# Dressing a Phenylalanine Ridge: A Minibinder Worked Through Edit by Edit

One phenylalanine in the middle of a target helix draws contacts from five residues of the starting binder. The target is a DUF1800 domain-containing protein from Flavobacteriales bacterium, and the binder is an 81-residue minibinder. Nothing here was tested in the laboratory: structures and binding effects alike are a model's predictions.

Target sequence: MALIVLLLVAPGCRPEPDVSFELQGLEVTPGFATKDRLKTNEQWVAIVHTNLFQAGMPANDLYNAARVFESIGDQSIAREVLLSNFFNQPDLDLLTREEMLEDLDAFIDETYLRFYTRFPTQAERTFVREFVLNNPGMTPELVYMSFSLSDEYRYY

Starting binder sequence: DKESEEFVKFIRERIDELKNFSYEELTKIIVKLANIVSEKYNLSENERQRLKVRIFAYPFSDDDFKEALILIIKALLKALE

Here is the predicted structure of the unmutated complex.
Amino acid sequence: MALIVLLLVAPGCRPEPDVSFELQGLEVTPGFATKDRLKTNEQWVAIVHTNLFQAGMPANDLYNAARVFESIGDQSIAREVLLSNFFNQPDLDLLTREEMLEDLDAFIDETYLRFYTRFPTQAERTFVREFVLNNPGMTPELVYMSFSLSDEYRYY
Amino acid sequence: DKESEEFVKFIRERIDELKNFSYEELTKIIVKLANIVSEKYNLSENERQRLKVRIFAYPFSDDDFKEALILIIKALLKALE
């Protein structure tokens, strides 16, 4: 889990590599090492597509997505590229932020069920609610992106 | 910036007390510290969004959820050293 630099734009010798290193350390968990439960790149892509579009990913598109992973050595960047591509597709029907906020707890529950197949704990609900409410830039797109990139989503 | 420095100092002085904070309070601290980090490093809008996405995604699946939030706070404070 060697995310270099990284939230600070340019790779290389930045005076604050500790920001990226500390955030990388937070993302590395012991549960992450449960190897039999980790999705392959193809499984991750197919499941993300199903969760976003509620439809199976065509085999040809799955093949093309796998080639993105081969072409981009950094898997974290490859996943972000694929997610960006999915969110730019015109048939993706996401709520606006205003629609999300009309019943935020329902949105949170539906998101947990969609991505994690469970309800949030009360602590998780509080975190998600407050994070969304205190960050005007958190749209439904960014919430789904966060869930798709989370360590829990990468496991079964 | 001076207000931000005072907030950072306030939280640093209370590191050992963070476990007594509510989840709501810890989350607000995280959001504010992330904004301070974003300003310190003059992050672009895309970089700010990516920082928030990574913070938001971190604590899920953790058996000790409050400790996960506290670790995020410690990491953000370290970035501000």

That phenylalanine is the target's F131. With F127 beside it, it forms a greasy ridge, met by binder helices 2, 3 and 4. Around it lie polar and charged target residues: E80, E130, S146, D151 and E152. Each problem below changes the working design, meaning the best so far.

## F56I/D62R

Problem: Position 56 is on helix 3 and position 62 in the loop before helix 4. Is binding to the target enhanced by the F56I/D62R variant?

Solution: Yes, it is predicted to be enhanced, plainly. F56 touches seven target residues, including F127, F131 and S146; I56 keeps only F127, F131 and M138. D62 has no steady contact, while R62 rests against V28. The smaller side chain perhaps fits more easily, but the mutations are not separated. Both carry forward.

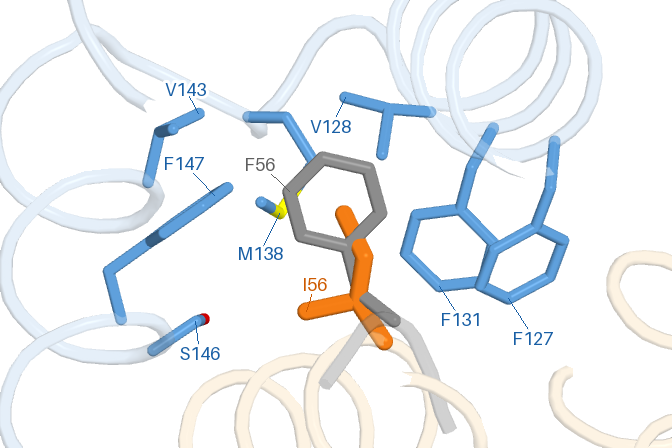
F56I with the old side chain in gray, the new one in orange and the target's residues, including F127, F131 and S146, in blue. In every panel, a dashed line is a polar contact in that particular model; the text follows the consensus of the predictions, so the two can differ.

## Y23K/K78R

Problem: Y23 is on helix 2 and K78 on helix 4. Should Y23K/K78R be avoided?

Solution: Yes, predicted binding drops, and by a lot. Y23 lies against the target's A123 and T126, while K78 has no steady contact. The model finds no trustworthy placement for the variant, so there are no new contacts to compare. Swapping an aromatic ring for a charged chain probably costs nonpolar contact. The working design stays.

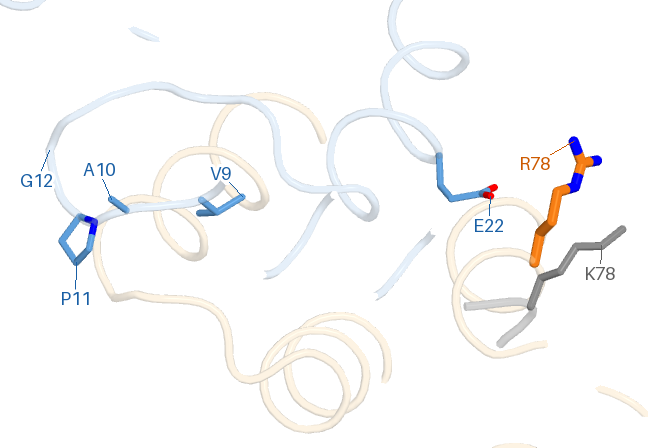
K78R, with the target's V9, A10, P11, G12 and E22.

## T27V/R54Q

Problem: T27 is on helix 2 and R54 on helix 3. So if I introduce T27V/R54Q, does binding go down?

Solution: Yes, it drops far in the prediction. T27 sits against the target's F127, E130 and F131; R54 only grazes L23 and Q24. Again the variant has no reliable modelled placement, so the contacts cannot say which mutation does the harm. Neither is kept.

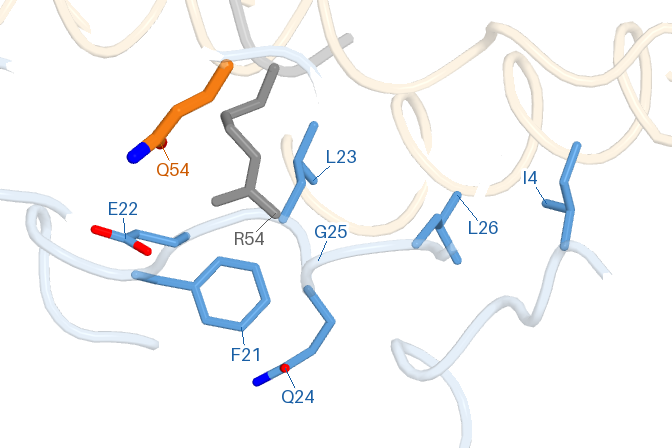
R54Q, with target residues including F21, L23 and Q24.

## L51R/F60V/S61D

Problem: L51 is on helix 3; F60 and S61 are in the following loop. If L51R/F60V/S61D were made, would binding to the target suffer?

Solution: Yes, it would suffer badly, according to the model. F60 touches the target's Y112, Y116, F127, V128 and F147, S61 bonds backbone to backbone with G31, and L51 has no steady contact. The variant's placement is too uncertain to read. Valine offers less surface than phenylalanine, a possible cost among three untangled mutations. All are dropped.

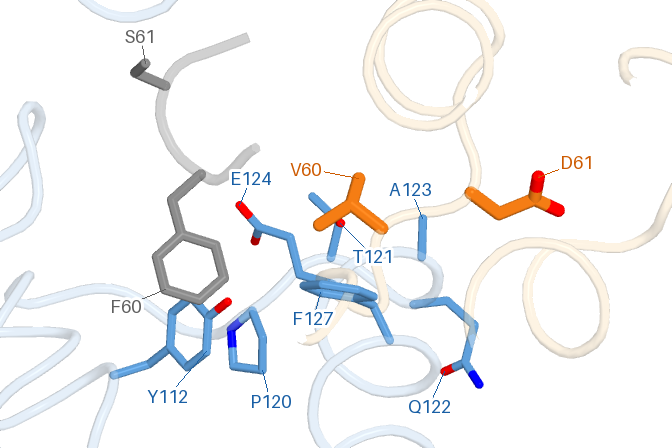
F60V and S61D, laid onto the earlier design's pose, with target residues including Y112, E124 and F127.

## R54I/L76F

Problem: R54 is on helix 3 and L76 on helix 4. What would you expect if R54I/L76F were applied to the binder and then tested against the target?

Solution: Expect weaker binding, likely; the predicted loss is plain but not extreme. I54 gains the target's F21, and F76 just brushes V5 and L8. Meanwhile the pose shifts and R62 leaves V28. The new greasy contacts evidently don't compensate, and the contacts don't show why. The working design stands.

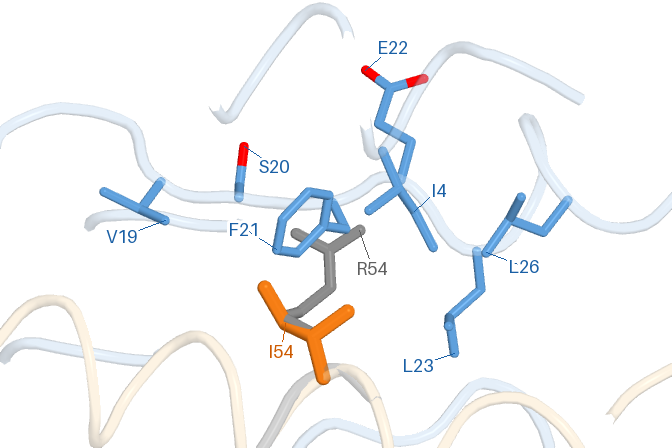
R54I, with target residues including F21, L23 and L26.

## I56L/F60W

Problem: I56 is on helix 3 and F60 in the loop after it. Answer with up, down, or flat: how does the I56L/F60W variant affect binding?

Solution: Down, and far down, by prediction. The binder moves to another part of the target: L56 merely skims I47 and T50, and W60 lies against Q43, A46 and L62. The contacts to F127, F131 and Y112 are gone. The bulkier tryptophan may not fit the old site, though I56L could contribute. Neither mutation is adopted.

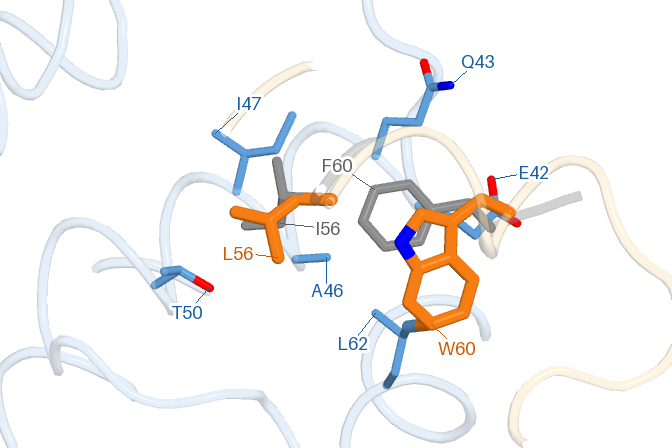
F60W and I56L, the old binder laid onto the new pose, with target residues including Q43, A46 and L62.

## I56L/R62D/D63E

Problem: I56 is on helix 3; R62 and D63 are in the loop before helix 4. Is binding to the target enhanced by the I56L/R62D/D63E variant?

Solution: No, it is strongly diminished in the prediction. L56 keeps F127 and F131 and trades M138 for S146. D62 loses the target's V28, E63 loses a faint touch on P30 and G31, and F60 lets go of Y116 and V128. A short acid cannot replace arginine's long reach, which may matter here. The working design is unchanged.

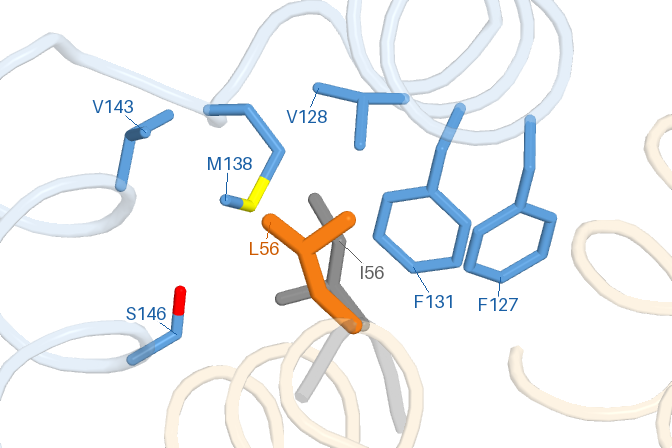
I56L, with target residues including F127, F131, M138 and S146.

## I55L/I72L

Problem: I55 is on helix 3 and I72 on helix 4. Should I55L/I72L be avoided?

Solution: No, it boosts predicted binding, plainly. L55 stays against the target's F131, as I55 did, while L72 gains L23 where I72 had no steady contact. The added nonpolar contact is a likely help, but the two mutations are untested apart. Both join the working design.

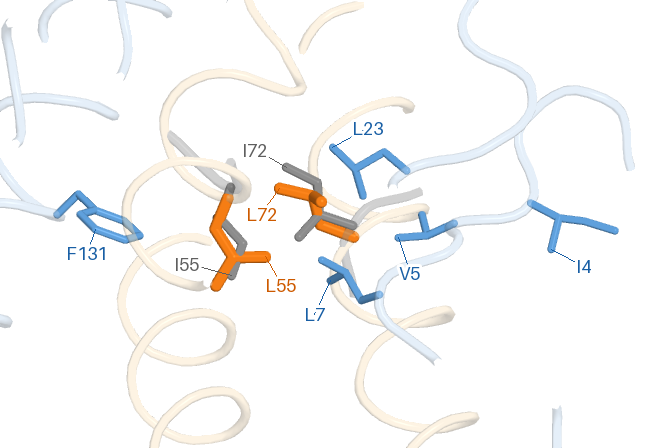
I55L and I72L, with target residues including L23 and F131.

## Y41F/E47D

Problem: Y41 is on helix 2 and E47 on helix 3. So if I introduce Y41F/E47D, does binding go down?

Solution: Yes, the model has it dropping plainly. F41 loses Y41's contact with the target's R14. D47 comes up against D18, acid facing acid, where E47 only grazes E16. That repulsion is a probable cost. L72 gains L26, but K28 loses N134. Neither mutation is kept.

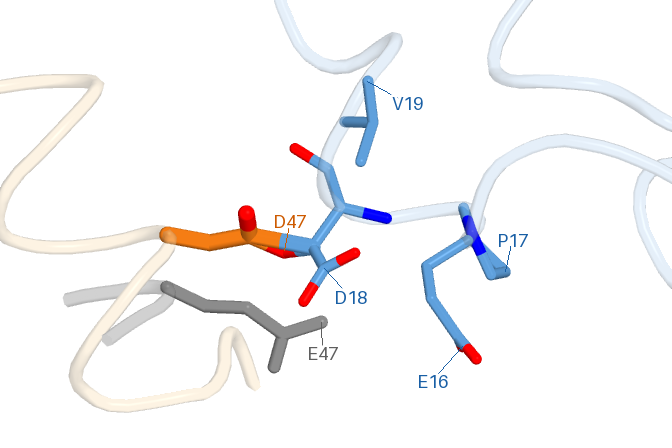
E47D, with the target's E16, P17, D18 and V19.

## V37F/V53N

Problem: V37 is on helix 2 and V53 on helix 3. If V37F/V53N were made, would binding to the target suffer?

Solution: Yes, binding would suffer heavily, the prediction says. V53 lies against the target's L142, M145 and S146, and its backbone bonds to S146. N53 keeps only a side-chain hydrogen bond to S146. Polar asparagine is likely a poor partner for L142 and M145. Position 37 touches nothing steadily either way, so its share is unknown. The variant is set aside.

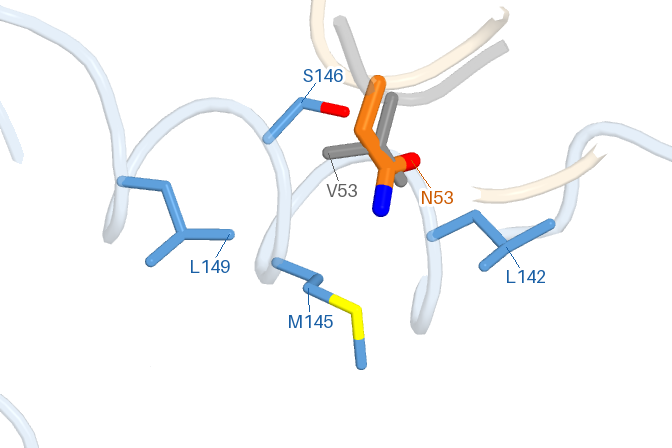
V53N, with the target's L142, M145, S146 and L149.

## E24A/K52Y

Problem: E24 is on helix 2 and K52 on helix 3. What would you expect if E24A/K52Y were applied to the binder and then tested against the target?

Solution: Expect roughly unchanged binding, in the model's view. A24 removes a like charge near the target's E130 but loses T126. Y52 keeps F131, N135 and M138 while giving up a hydrogen bond to N135. Gains and losses may simply cancel. The working design remains the reference.

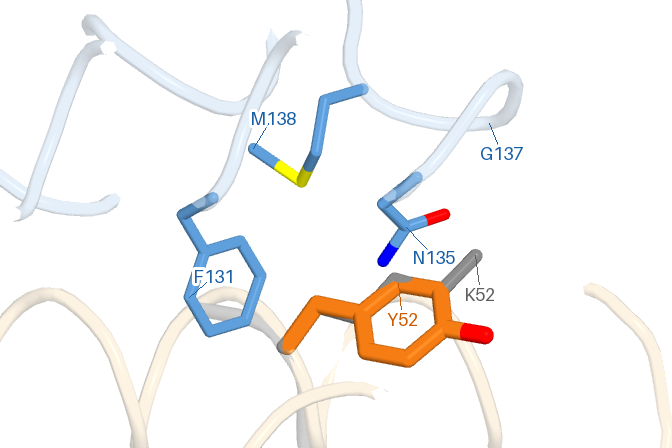
K52Y, with the target's F131, N135, G137 and M138.

## E24S/L51E

Problem: E24 is on helix 2 and L51 on helix 3. Answer with up, down, or flat: how does the E24S/L51E variant affect binding?

Solution: Down, plainly, in the prediction. S24 still touches the target's E130 but loses T126, and the like charge goes. E51 gives up L51's light touch on F21, and K28 loses N134. A charged side chain is a weak match for F21, a possible reason. Neither mutation carries forward.

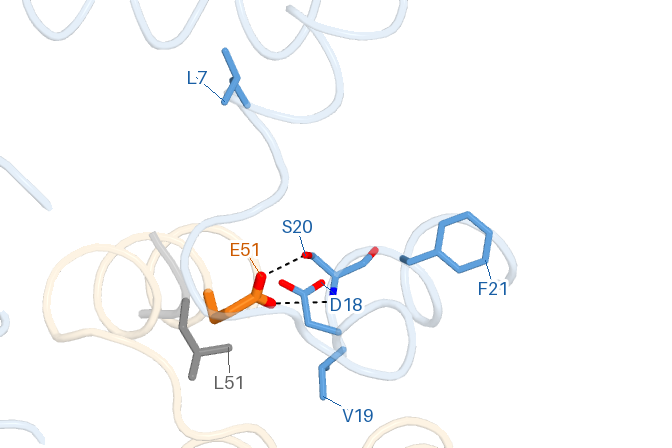
L51E, with target residues including D18, V19 and F21.

## R54K/F60Q/S61G

Problem: R54 is on helix 3; F60 and S61 are in the loop after it. Is binding to the target enhanced by the R54K/F60Q/S61G variant?

Solution: Yes, it is greatly enhanced, by prediction. Q60 keeps Y112 and Y116, adds S150 and a hydrogen bond to Y112, and drops V128 and F147. K54 loses R54's salt bridge with E80; G61 keeps a backbone hydrogen bond to E152 but loses other contacts. Glutamine's polar side chain, unlike phenylalanine's, can bond to Y112, which may help. The contact losses leave the size of the gain unexplained. All three mutations carry forward together.

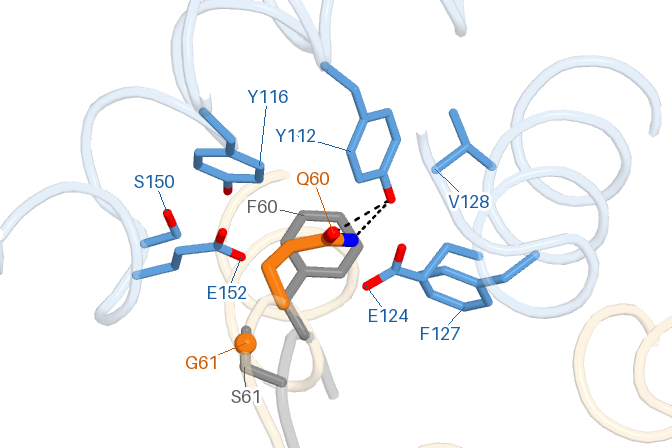
F60Q and S61G, with target residues including Y112, Y116, S150 and E152.

## I56H/R62M

Problem: I56 is on helix 3 and R62 in the loop before helix 4. Should I56H/R62M be avoided?

Solution: Yes, predicted binding drops sharply. H56 touches more of the target than I56, including F127 and F147, and hydrogen-bonds to S146. M62 gains V28 but gives up R62's salt bridge with D151. Losing that charge pair is a plausible cost; the richer contacts at 56 don't explain the fall. The working design holds.

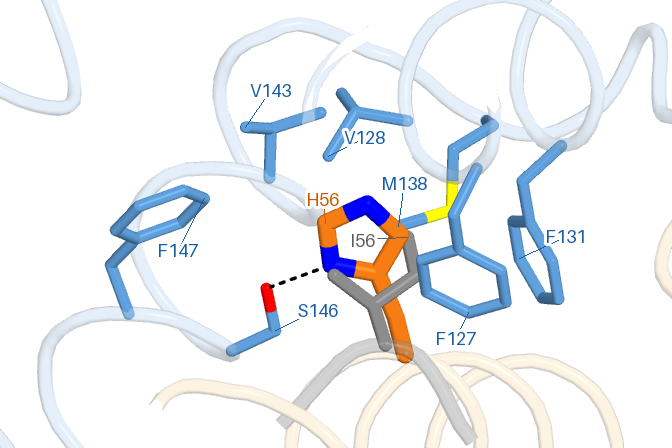
I56H, with target residues including F127, F131, M138 and S146.

## E47Y/K54H

Problem: Both positions are on helix 3. So if I introduce E47Y/K54H, does binding go down?

Solution: Yes, it falls far in the model. Neither E47 nor K54 has a steady target contact, and the variant gets no dependable placement. The contacts therefore offer no explanation. Both mutations are dropped.

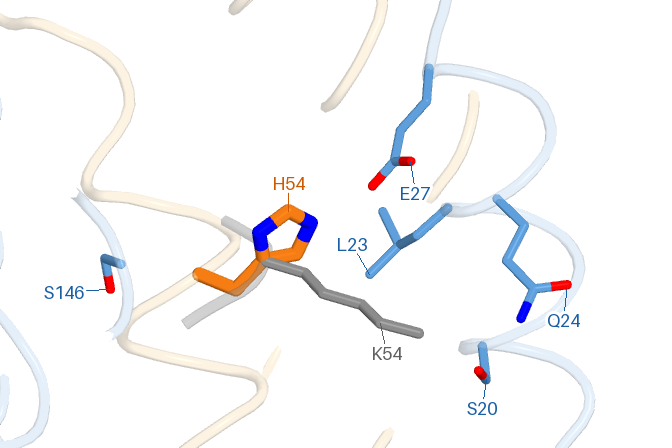
K54H, laid onto the earlier design's pose, with target residues including L23, Q24 and E27.

## V31A/E47Y/F65I

Problem: V31 is on helix 2, E47 on helix 3 and F65 on helix 4. If V31A/E47Y/F65I were made, would binding to the target suffer?

Solution: Yes, it would suffer greatly, as modelled. A31 loses V31's hold on the target's F131, just skimming N134 and N135. I65 keeps A123 and E124 but loses F127. Y47 gains E16. Two smaller side chains leave the ridge less covered, a likely cost, though the three mutations come together. None is kept.

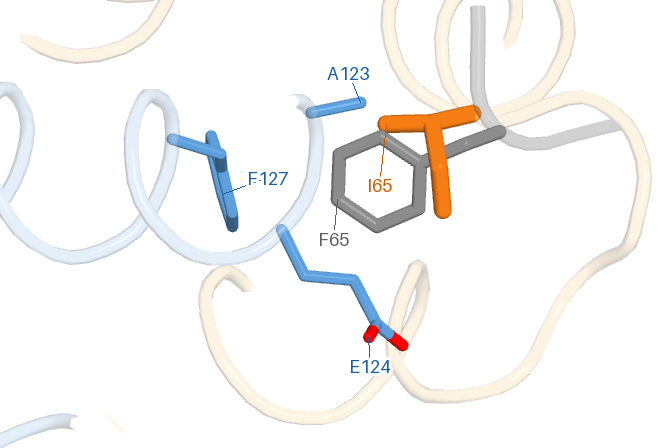
F65I, with the target's A123, E124 and F127.

## L55V/L69Y

Problem: L55 is on helix 3 and L69 on helix 4. What would you expect if L55V/L69Y were applied to the binder and then tested against the target?

Solution: Expect much weaker binding, probably. L55 meets the target's F131 and L69 meets F127; V55 and Y69 have no steady contact, and the binder sits in a different pose. Valine's shorter side chain may cover F131 less well, but either mutation could be responsible. The working design is untouched.

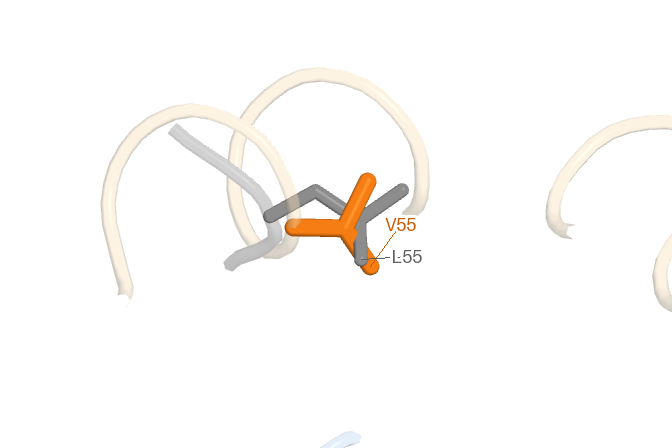
L55V, the old binder laid onto the new pose, with no target residue close enough to draw.

## L55I/Q60F/R62D

Problem: L55 is on helix 3; Q60 and R62 are in the loop after it. Answer with up, down, or flat: how does the L55I/Q60F/R62D variant affect binding?

Solution: Down, by a wide margin, in the prediction. I55 keeps the target's F131. F60 regains F127, V128 and F147 but loses Y112 and S150, while D62 trades the salt bridge with D151 for a faint touch on G31. Losing those polar links is a likely cost, with no single mutation isolated. The working design stays.

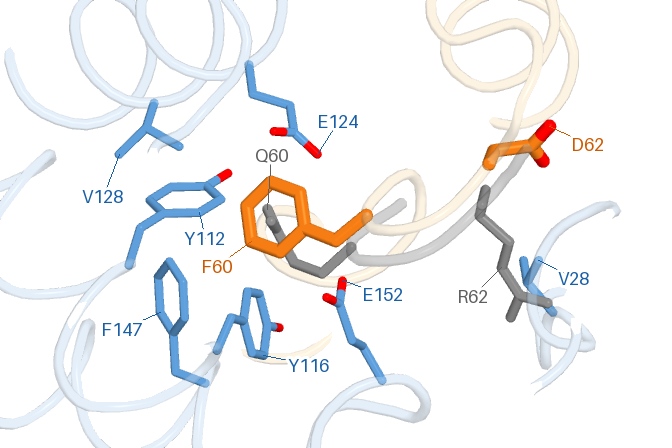
Q60F and R62D, with target residues including V28, Y112, Y116 and E152.

## The design that remains

The best design carries F56I, D62R, I55L, I72L, R54K, F60Q and S61G, and its predicted binding is far stronger than the starting binder's.

Final binder sequence: DKESEEFVKFIRERIDELKNFSYEELTKIIVKLANIVSEKYNLSENERQRLKVKLIAYPQGRDDFKEALILLIKALLKALE

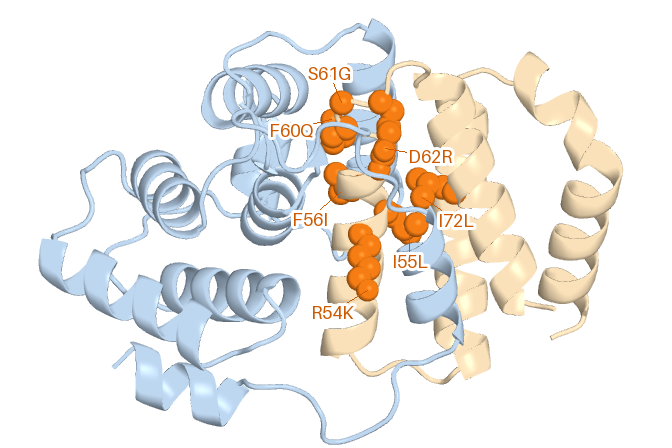
The whole final complex, target in pale blue and binder in pale orange, with side chains that differ from the start as orange spheres.

## What this target wants from a binder

The predictions favor nonpolar side chains over the F127/F131 ridge: V31, L55 and I56 against F131, F65 and L69 against F127. At 55, leucine appears in the better designs, and isoleucine or valine in weaker ones. At 56, isoleucine outlasts leucine and histidine, always with other mutations alongside. Y23 and T27 also look worth keeping, though their changes were never tried alone.

Near S146, V53 suits its nonpolar neighbors L142 and M145. In the loop, glutamine at 60 is favored over phenylalanine, and glycine accompanies it at 61; valine and tryptophan at 60 fare badly in company. Arginine at 62 can pair with D151, and variants replacing it with aspartate or methionine fall.

Avoid placing acid near the target's D18, and be wary of charge at 51. Positions 24 and 52 look more tolerant, since E24A/K52Y is neutral, but E24S/L51E is weaker. Lysine at 54 belongs to the best design without a steady contact of its own, so its role remains open.